# Redesigning a minibinder against an N-acetyltransferase domain

The target was an N-acetyltransferase domain-containing protein from Eubacteriales: MRSLNPYVLDEENQRVYLTLEEASPEDTCEIEKEWQSYWGTGYLKDPRLLRYTAKTTENELVGLAAYEISKQYVAVYMPYIETARHSNPTIAGNPSGKRYHGIARMFLAFAVKLSAEAGLQGDVVFEAKTPELAAYYKNELGALALPSWDGPERFLISDDVARELLYEFI

The starting binder had 85 residues: DFPDRLFDALERNDREALRALGFRVDPDDDPRVAFRAISRAVRIIAALGGGGSDEATRAAIREFLRQFLPNTSNEDLDALIDRLL

Structure prediction before any mutation:
Amino acid sequence: MRSLNPYVLDEENQRVYLTLEEASPEDTCEIEKEWQSYWGTGYLKDPRLLRYTAKTTENELVGLAAYEISKQYVAVYMPYIETARHSNPTIAGNPSGKRYHGIARMFLAFAVKLSAEAGLQGDVVFEAKTPELAAYYKNELGALALPSWDGPERFLISDDVARELLYEFI
Amino acid sequence: DFPDRLFDALERNDREALRALGFRVDPDDDPRVAFRAISRAVRIIAALGGGGSDEATRAAIREFLRQFLPNTSNEDLDALIDRLL
């Protein structure tokens, strides 16, 4: 059985397993009102996007990601990720303290799964909203940087990088 | 016929021929796997730019390919792009 077992790491580097589900209207309303979503308001409402939340077994909302299964790009596109206040230093006012780590990595692994299931071979195209994320994607994840001529910096994962990422969560 | 020479060297996994053609790949990587990823990236870049027909998109693909083929002429890069798309 090849089920995805999504998890993040807590402050003690222990795995905290999460449930990924399509976002409810209540979830998106909470994110829009209470989280830093000024950048992401359009992504929370775009009807072409699939939105998934990640929650602990105690129903704690950890994050949300938005996906487009794009036959035009022959890939899953992940333009947006938002993290809960306790793990988002720009919202929490505590840039040195994160409750959970690896949220983006987990959502990218789910993107690879969506891509494979859609017949897009696990290819995922995604954006970096910050220079820190871009550096992480290049240097730690092994993503291939795509040229950026009129928009945000974009990255591709495919082949072995995508497979290894997905394998971390199976 | 640069694309044909490159594809033949890749099929044979001939690192010396690939190096002579100017193809740069990490010595720890399989050149065929690396080129497959490069090829997918080229097609994605073209799709983001509306199919690769306009000059700005083609220039972006050339710039991307120069990371791996830094000494290859624009004419040879264009021939390669035509074969990949």
């Amino acid at each position: 059985m090849r089920s995805l077992n999504p998890y993040v790491l807590d402050e003690e580097n222990q795995r905290v397993y999460l449930t990924l589900e399509e976002a409810s209207p209540e979830d998106t309303c909470e994110i829009e009102k209470e989280w830093q979503s000024y950048w992401g308001t359009g992504y929370l409402k775009d009807p072409r996007l699939l939105r998934y939340t990640a929650k602990t077994t105690e129903n704690e909302l950890v994050g949300l990601a938005a996906y487009e299964i794009s036959k035009q790009y022959v890939a899953v596109y992940m333009p947006y990720i938002e993290t809960a206040r306790h793990s988002n230093p720009t919202i929490a006012g505590n840039p040195s303290g994160k409750r959970y780590h690896g949220i983006a990595r987990m959502f990218l692994a789910f993107a690879v799964k969506l891509s494979a299931e859609a017949g897009l071979q696990g290819d995922v195209v995604f954006e970096a909203k910050t220079p820190e994320l871009a550096a992480y994607y290049k240097n730690e994840l092994g993503a291939l940087a795509l040229p950026s001529w009129d928009g945000p910096e974009r990255f591709l994962i495919s082949d072995d990088v995508a497979r290894e990422l997905l394998y971390e969560f199976i | 016929d640069f694309p044909d020479r490159l594809f033949d060297a890749l099929e044979r996994n001939d690192r010396e021929a690939l190096r002579a053609l100017g193809f740069r790949v990490d010595p720890d990587d399989d050149p065929r796997v690396a080129f497959r990823a490069i090829s997918r990236a080229v097609r994605i870049i073209a799709a983001l730019g509306g199919g690769g027909s306009d000059e700005a998109t083609r220039a972006a693909i050339r710039e991307f390919l120069r990371q791996f083929l830094p000494n290859t002429s624009n004419e040879d890069l264009d021939a390669l792009i035509d074969r990949l798309l």

The site combined an acidic patch, D123 and D159, with a largely hydrophobic surface including Y73, V125, L144, P147, W149 and L156. The binder met it with helices 3 and 4. All structures and binding effects here came from computation, not experiment.

Each design was built on the running best and compared with it. Changed positions always belong to the binder, and the residues they touch to the target.

## A47→M and A60→E

A47 in helix 3 rested against Y73, and A60 in helix 4 against P147 and W149. The pair was predicted to bind far worse, with no reliable placement on the target. Crowding or a charge beside nonpolar rings could have been responsible.

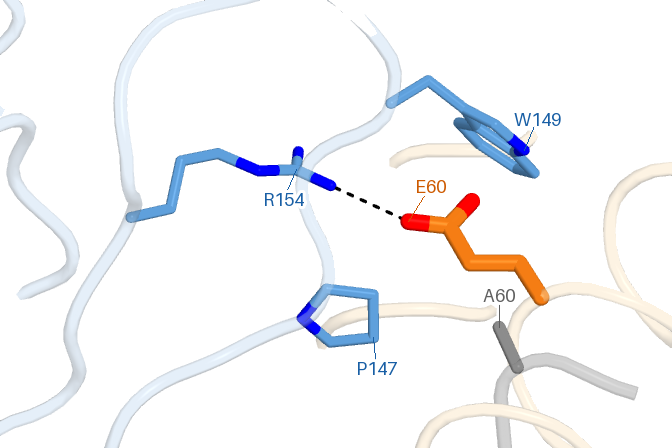
A60→E near P147, W149 and R154, with the old side chain gray, the new one orange and target residues blue. In every panel, a dashed line is a polar contact in that particular model; the text counts only contacts that most of the models share.

## A41→L and F64→M

A41 in helix 3 grazed L144, L146 and L156, while F64 in helix 4 lay against L144 and P147. This design came out behind in the prediction. Its binding position was uncertain, leaving no contacts to explain why.

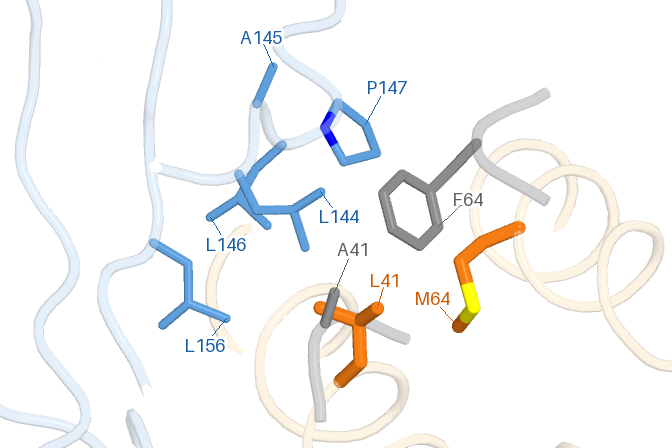
A41→L and F64→M beside L144, L146, P147 and L156.

## G49→D

G49 in helix 3 only brushed W149. Computed binding stayed about level, and the glycine was kept. The aspartate leaned on W149 while the binder's I45 and L48 lost that contact, perhaps an even trade.

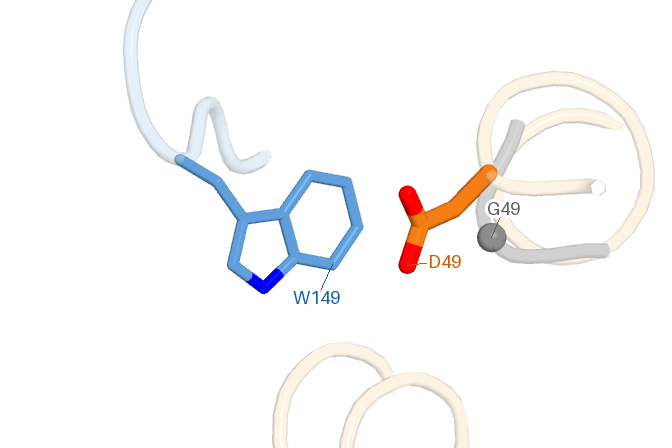
G49→D next to W149.

## I45→S and F64→I

I45 in helix 3 covered P147 and W149, and F64 met L144 and P147. The modelled interface deteriorated, and no dependable pose emerged. Both replacements were smaller, so lost hydrophobic coverage was a plausible cause.

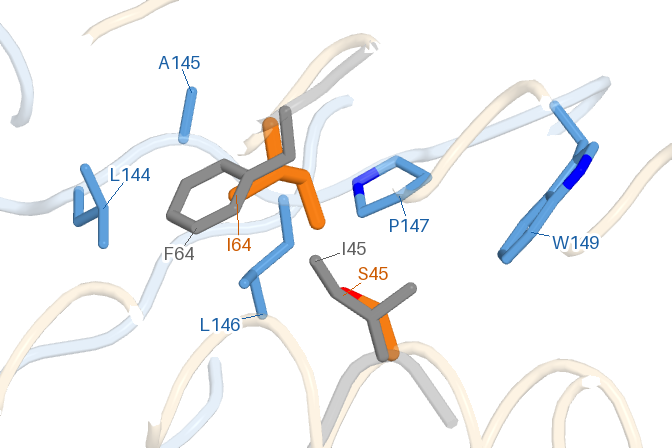
I45→S and F64→I along the target's L144 to W149 stretch.

## R40→K

R40 in helix 3 formed salt bridges with D123 and D159 and a hydrogen bond to Q121. Lysine was predicted to bind far better, making this the running best. It kept both salt bridges but dropped the hydrogen bond, and the binder's F68 gained contact with L144. The more compact charged group may have let the helices settle more comfortably.

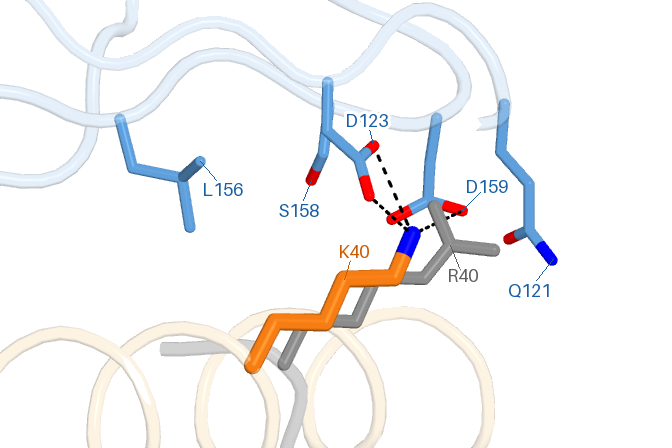
R40→K among Q121, D123 and D159.

## I44→L

I44 in helix 3 sat against V125 and L156. The prediction was essentially unchanged, so isoleucine stayed. Leucine kept V125 and exchanged L156 for Y73 and L146, suggesting that this pocket accepted more than one hydrophobic shape.

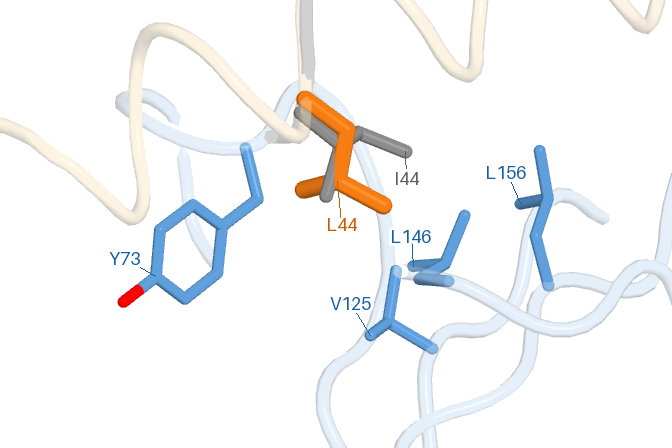
I44→L with Y73, V125, L146 and L156.

## K40→Y and I44→K

K40 bridged D123 and D159, while I44 touched V125 and L156. Computed binding fell sharply, and the binder could not be placed with confidence. Removing a charge from the acidic patch and adding one to a greasy pocket could each have hurt.

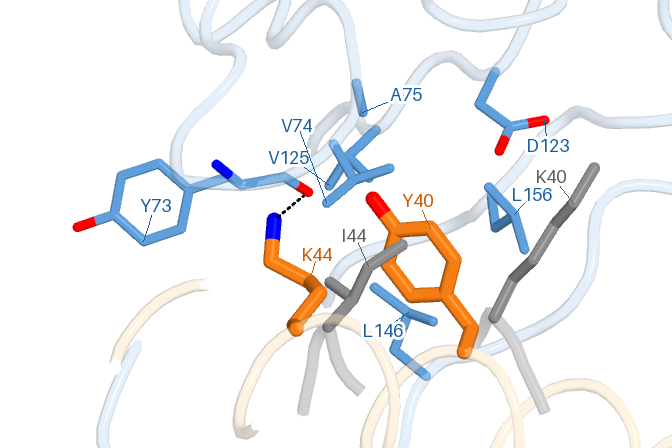
K40→Y and I44→K near Y73, D123, V125 and L156.

## V33→Y

V33 in helix 3 made glancing contact with D159. Tyrosine was inferior by the score. It only skimmed D159 and D160, apparently adding bulk without a useful polar interaction.

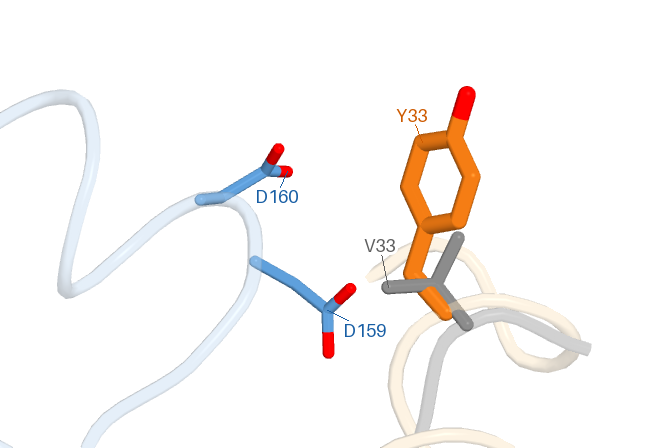
V33→Y beside D159 and D160.

## V33→I and A47→G

V33 lay at the edge of D159, and A47 against Y73. The design came out far behind in the prediction. I33 made no lasting contact, and G47 had a backbone hydrogen bond to Q72 but no packing against Y73. Glycine may also have loosened the helix, though neither change was tested alone.

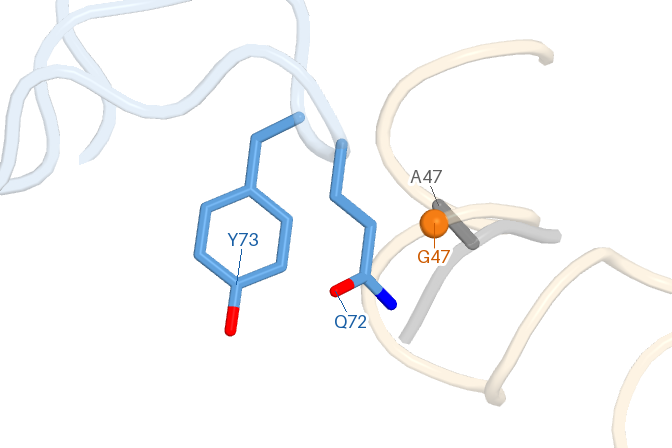
A47→G near Q72 and Y73.

## I38→V and K40→R

I38 in helix 3 lightly touched L144, and K40 paired with D123 and D159. The modelled interface deteriorated greatly. V38 had no stable contact, and arginine bridged only D123. This fitted the earlier preference for lysine, although valine may have contributed.

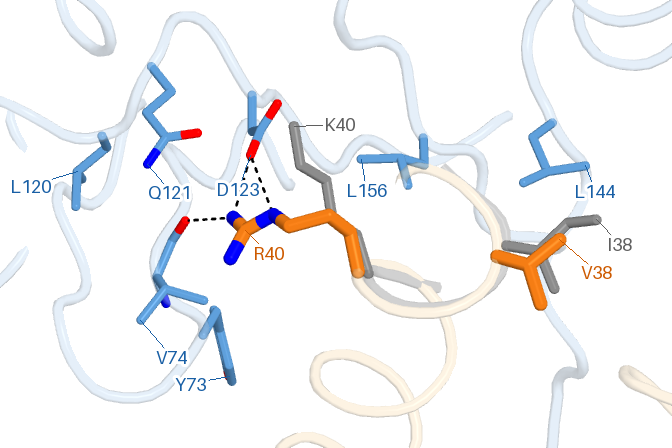
I38→V and K40→R with Q121, D123 and L144.

## V33→S and A37→S

V33 grazed D159, and A37, one helical turn along, brushed L144, L156, S158 and D159. Computed binding went up, and this became the running best. S33 hydrogen-bonded to the side chain and backbone of D160, and S37 to S158 and D159. K40 gained a hydrogen bond to Q121.

Small hydroxyl groups probably suited this polar rim, though their separate contributions were unknown. The gain came despite the binder's D30 lying near the like-charged D160 and L48 losing contact with R154.

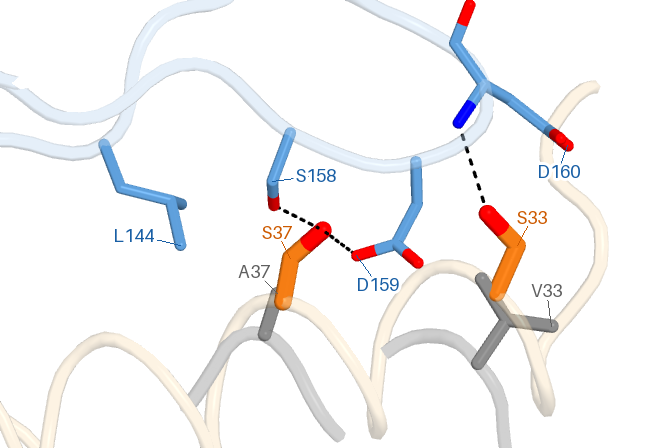
V33→S and A37→S beside S158, D159 and D160.

## S37→T and K40→A

S37 bonded to S158 and D159, while K40 engaged Q121, D123 and D159. The pair was predicted to bind worse. Threonine rested against L156 and S158 without serine's hydrogen bonds, and alanine hardly reached D123. A new bond from S33 to D159 apparently could not replace the lost polar network.

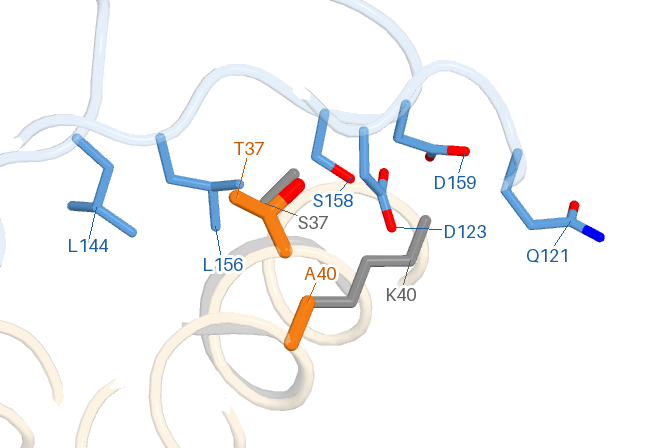
S37→T and K40→A with D123, L156, S158 and D159.

## I44→V and G52→R

I44 contacted V125 and L156, while G52, in the loop after helix 3, had no regular partner. This design was superior by the score and became the running best. V44 met Y73, V125 and L146, and L48 regained R154. R52 lay against W149 and formed a salt bridge with D150.

Leucine at 44 had reached the same partners without a gain, which hinted that R52 mattered, but no design isolated it.

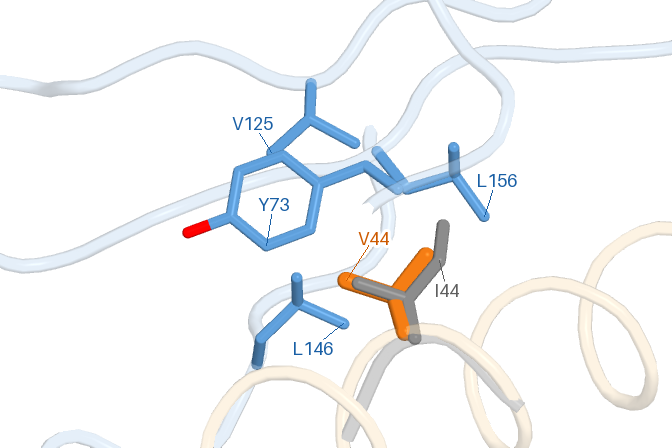
I44→V among Y73, V125, L146 and L156.

## L48→E and T57→V

L48 in helix 3 touched Y73, W149 and R154, and T57 in helix 4 skimmed W149. Computed binding went down. E48 formed a salt bridge with R154 and a hydrogen bond to Y77, while V57 remained peripheral. V44 traded Y73 and L146 for V74, and A47 lost a backbone bond to Q72, so a shifted helix may have outweighed the new bonds.

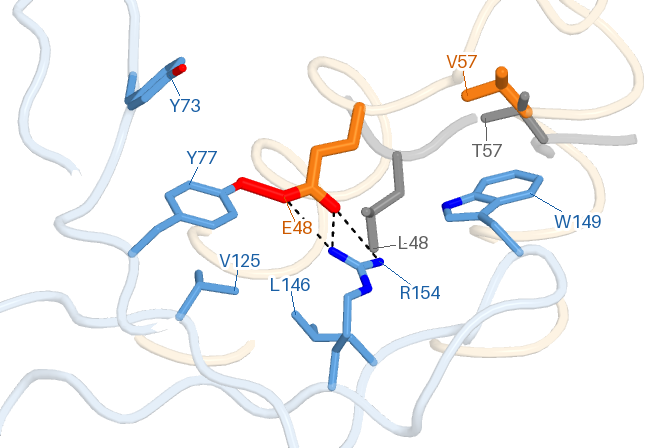
L48→E and T57→V near Y73, Y77, W149 and R154.

## R36→V and A60→Y

R36 in helix 3 formed a salt bridge with D159, and A60 sat against P147 and W149. The result came out behind in the prediction. V36 lost the bridge, S33 lost part of its hold on D160, and Y60 found no partners beyond alanine's. Either the missing charge or the added bulk could have been costly.

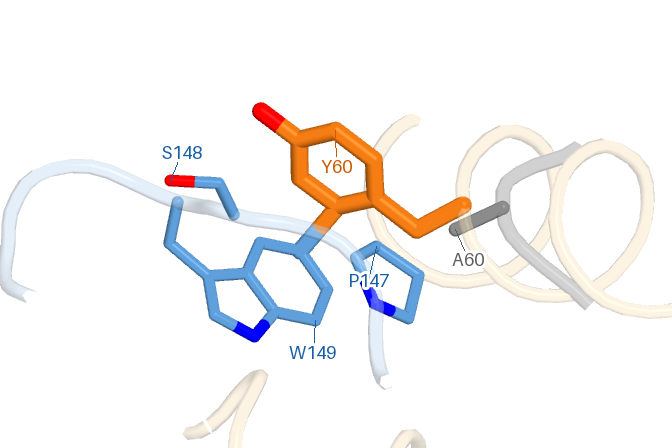
A60→Y beside P147, S148 and W149.

## L48→E

L48 again started against Y73, W149 and R154. The modelled interface held about steady, and leucine was kept. Glutamate hydrogen-bonded to Y73 and W149 and bridged to R154, perhaps just offsetting the cost of burying a charge, while V44 lost L146. The earlier decline therefore seemed to involve T57→V, alone or in combination.

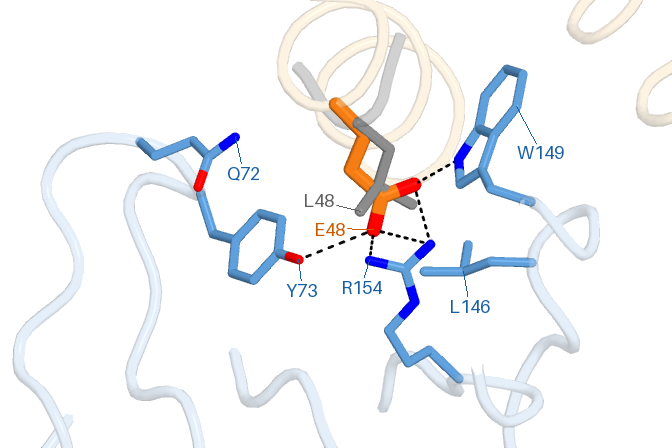
L48→E with Y73, W149 and R154.

## The final design

The best design carried V33→S, A37→S, R40→K, I44→V and G52→R: DFPDRLFDALERNDREALRALGFRVDPDDDPRSAFRSISKAVRVIAALGGGRSDEATRAAIREFLRQFLPNTSNEDLDALIDRLL

It was predicted to bind far better than the start, with a confidently modelled interface.

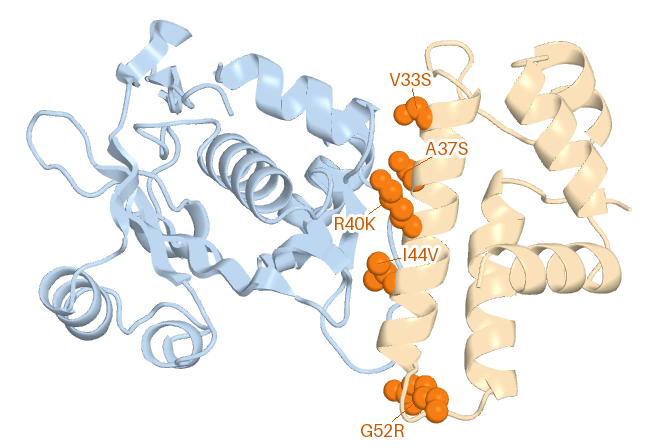
The final complex, with the target pale blue, the binder pale orange and changed side chains as orange spheres.

## What this target wants

The predictions favored a binder with helix 3 carrying most of the interface. At the acidic end, the clearest preference was lysine over arginine at 40, between D123 and D159. R36 supplied another salt bridge, and serines at 33 and 37 together bonded to the target's S158, D159 and D160.

In the middle, the favored designs had aliphatic side chains at 44 and 45 against V125, L146, P147 and W149, and alanine at 47 against Y73. Position 48 accepted leucine or glutamate. Beyond it, R52 reached D150, while helix 4 contributed a small A60 and an aromatic F68 against L144.

The predictions argued against tyrosine at 33. More tentatively, because these changes came in pairs, they disfavored removing the positive charge at 36 or 40, putting lysine at 44 or serine at 45, and replacing A47, A60 or F64.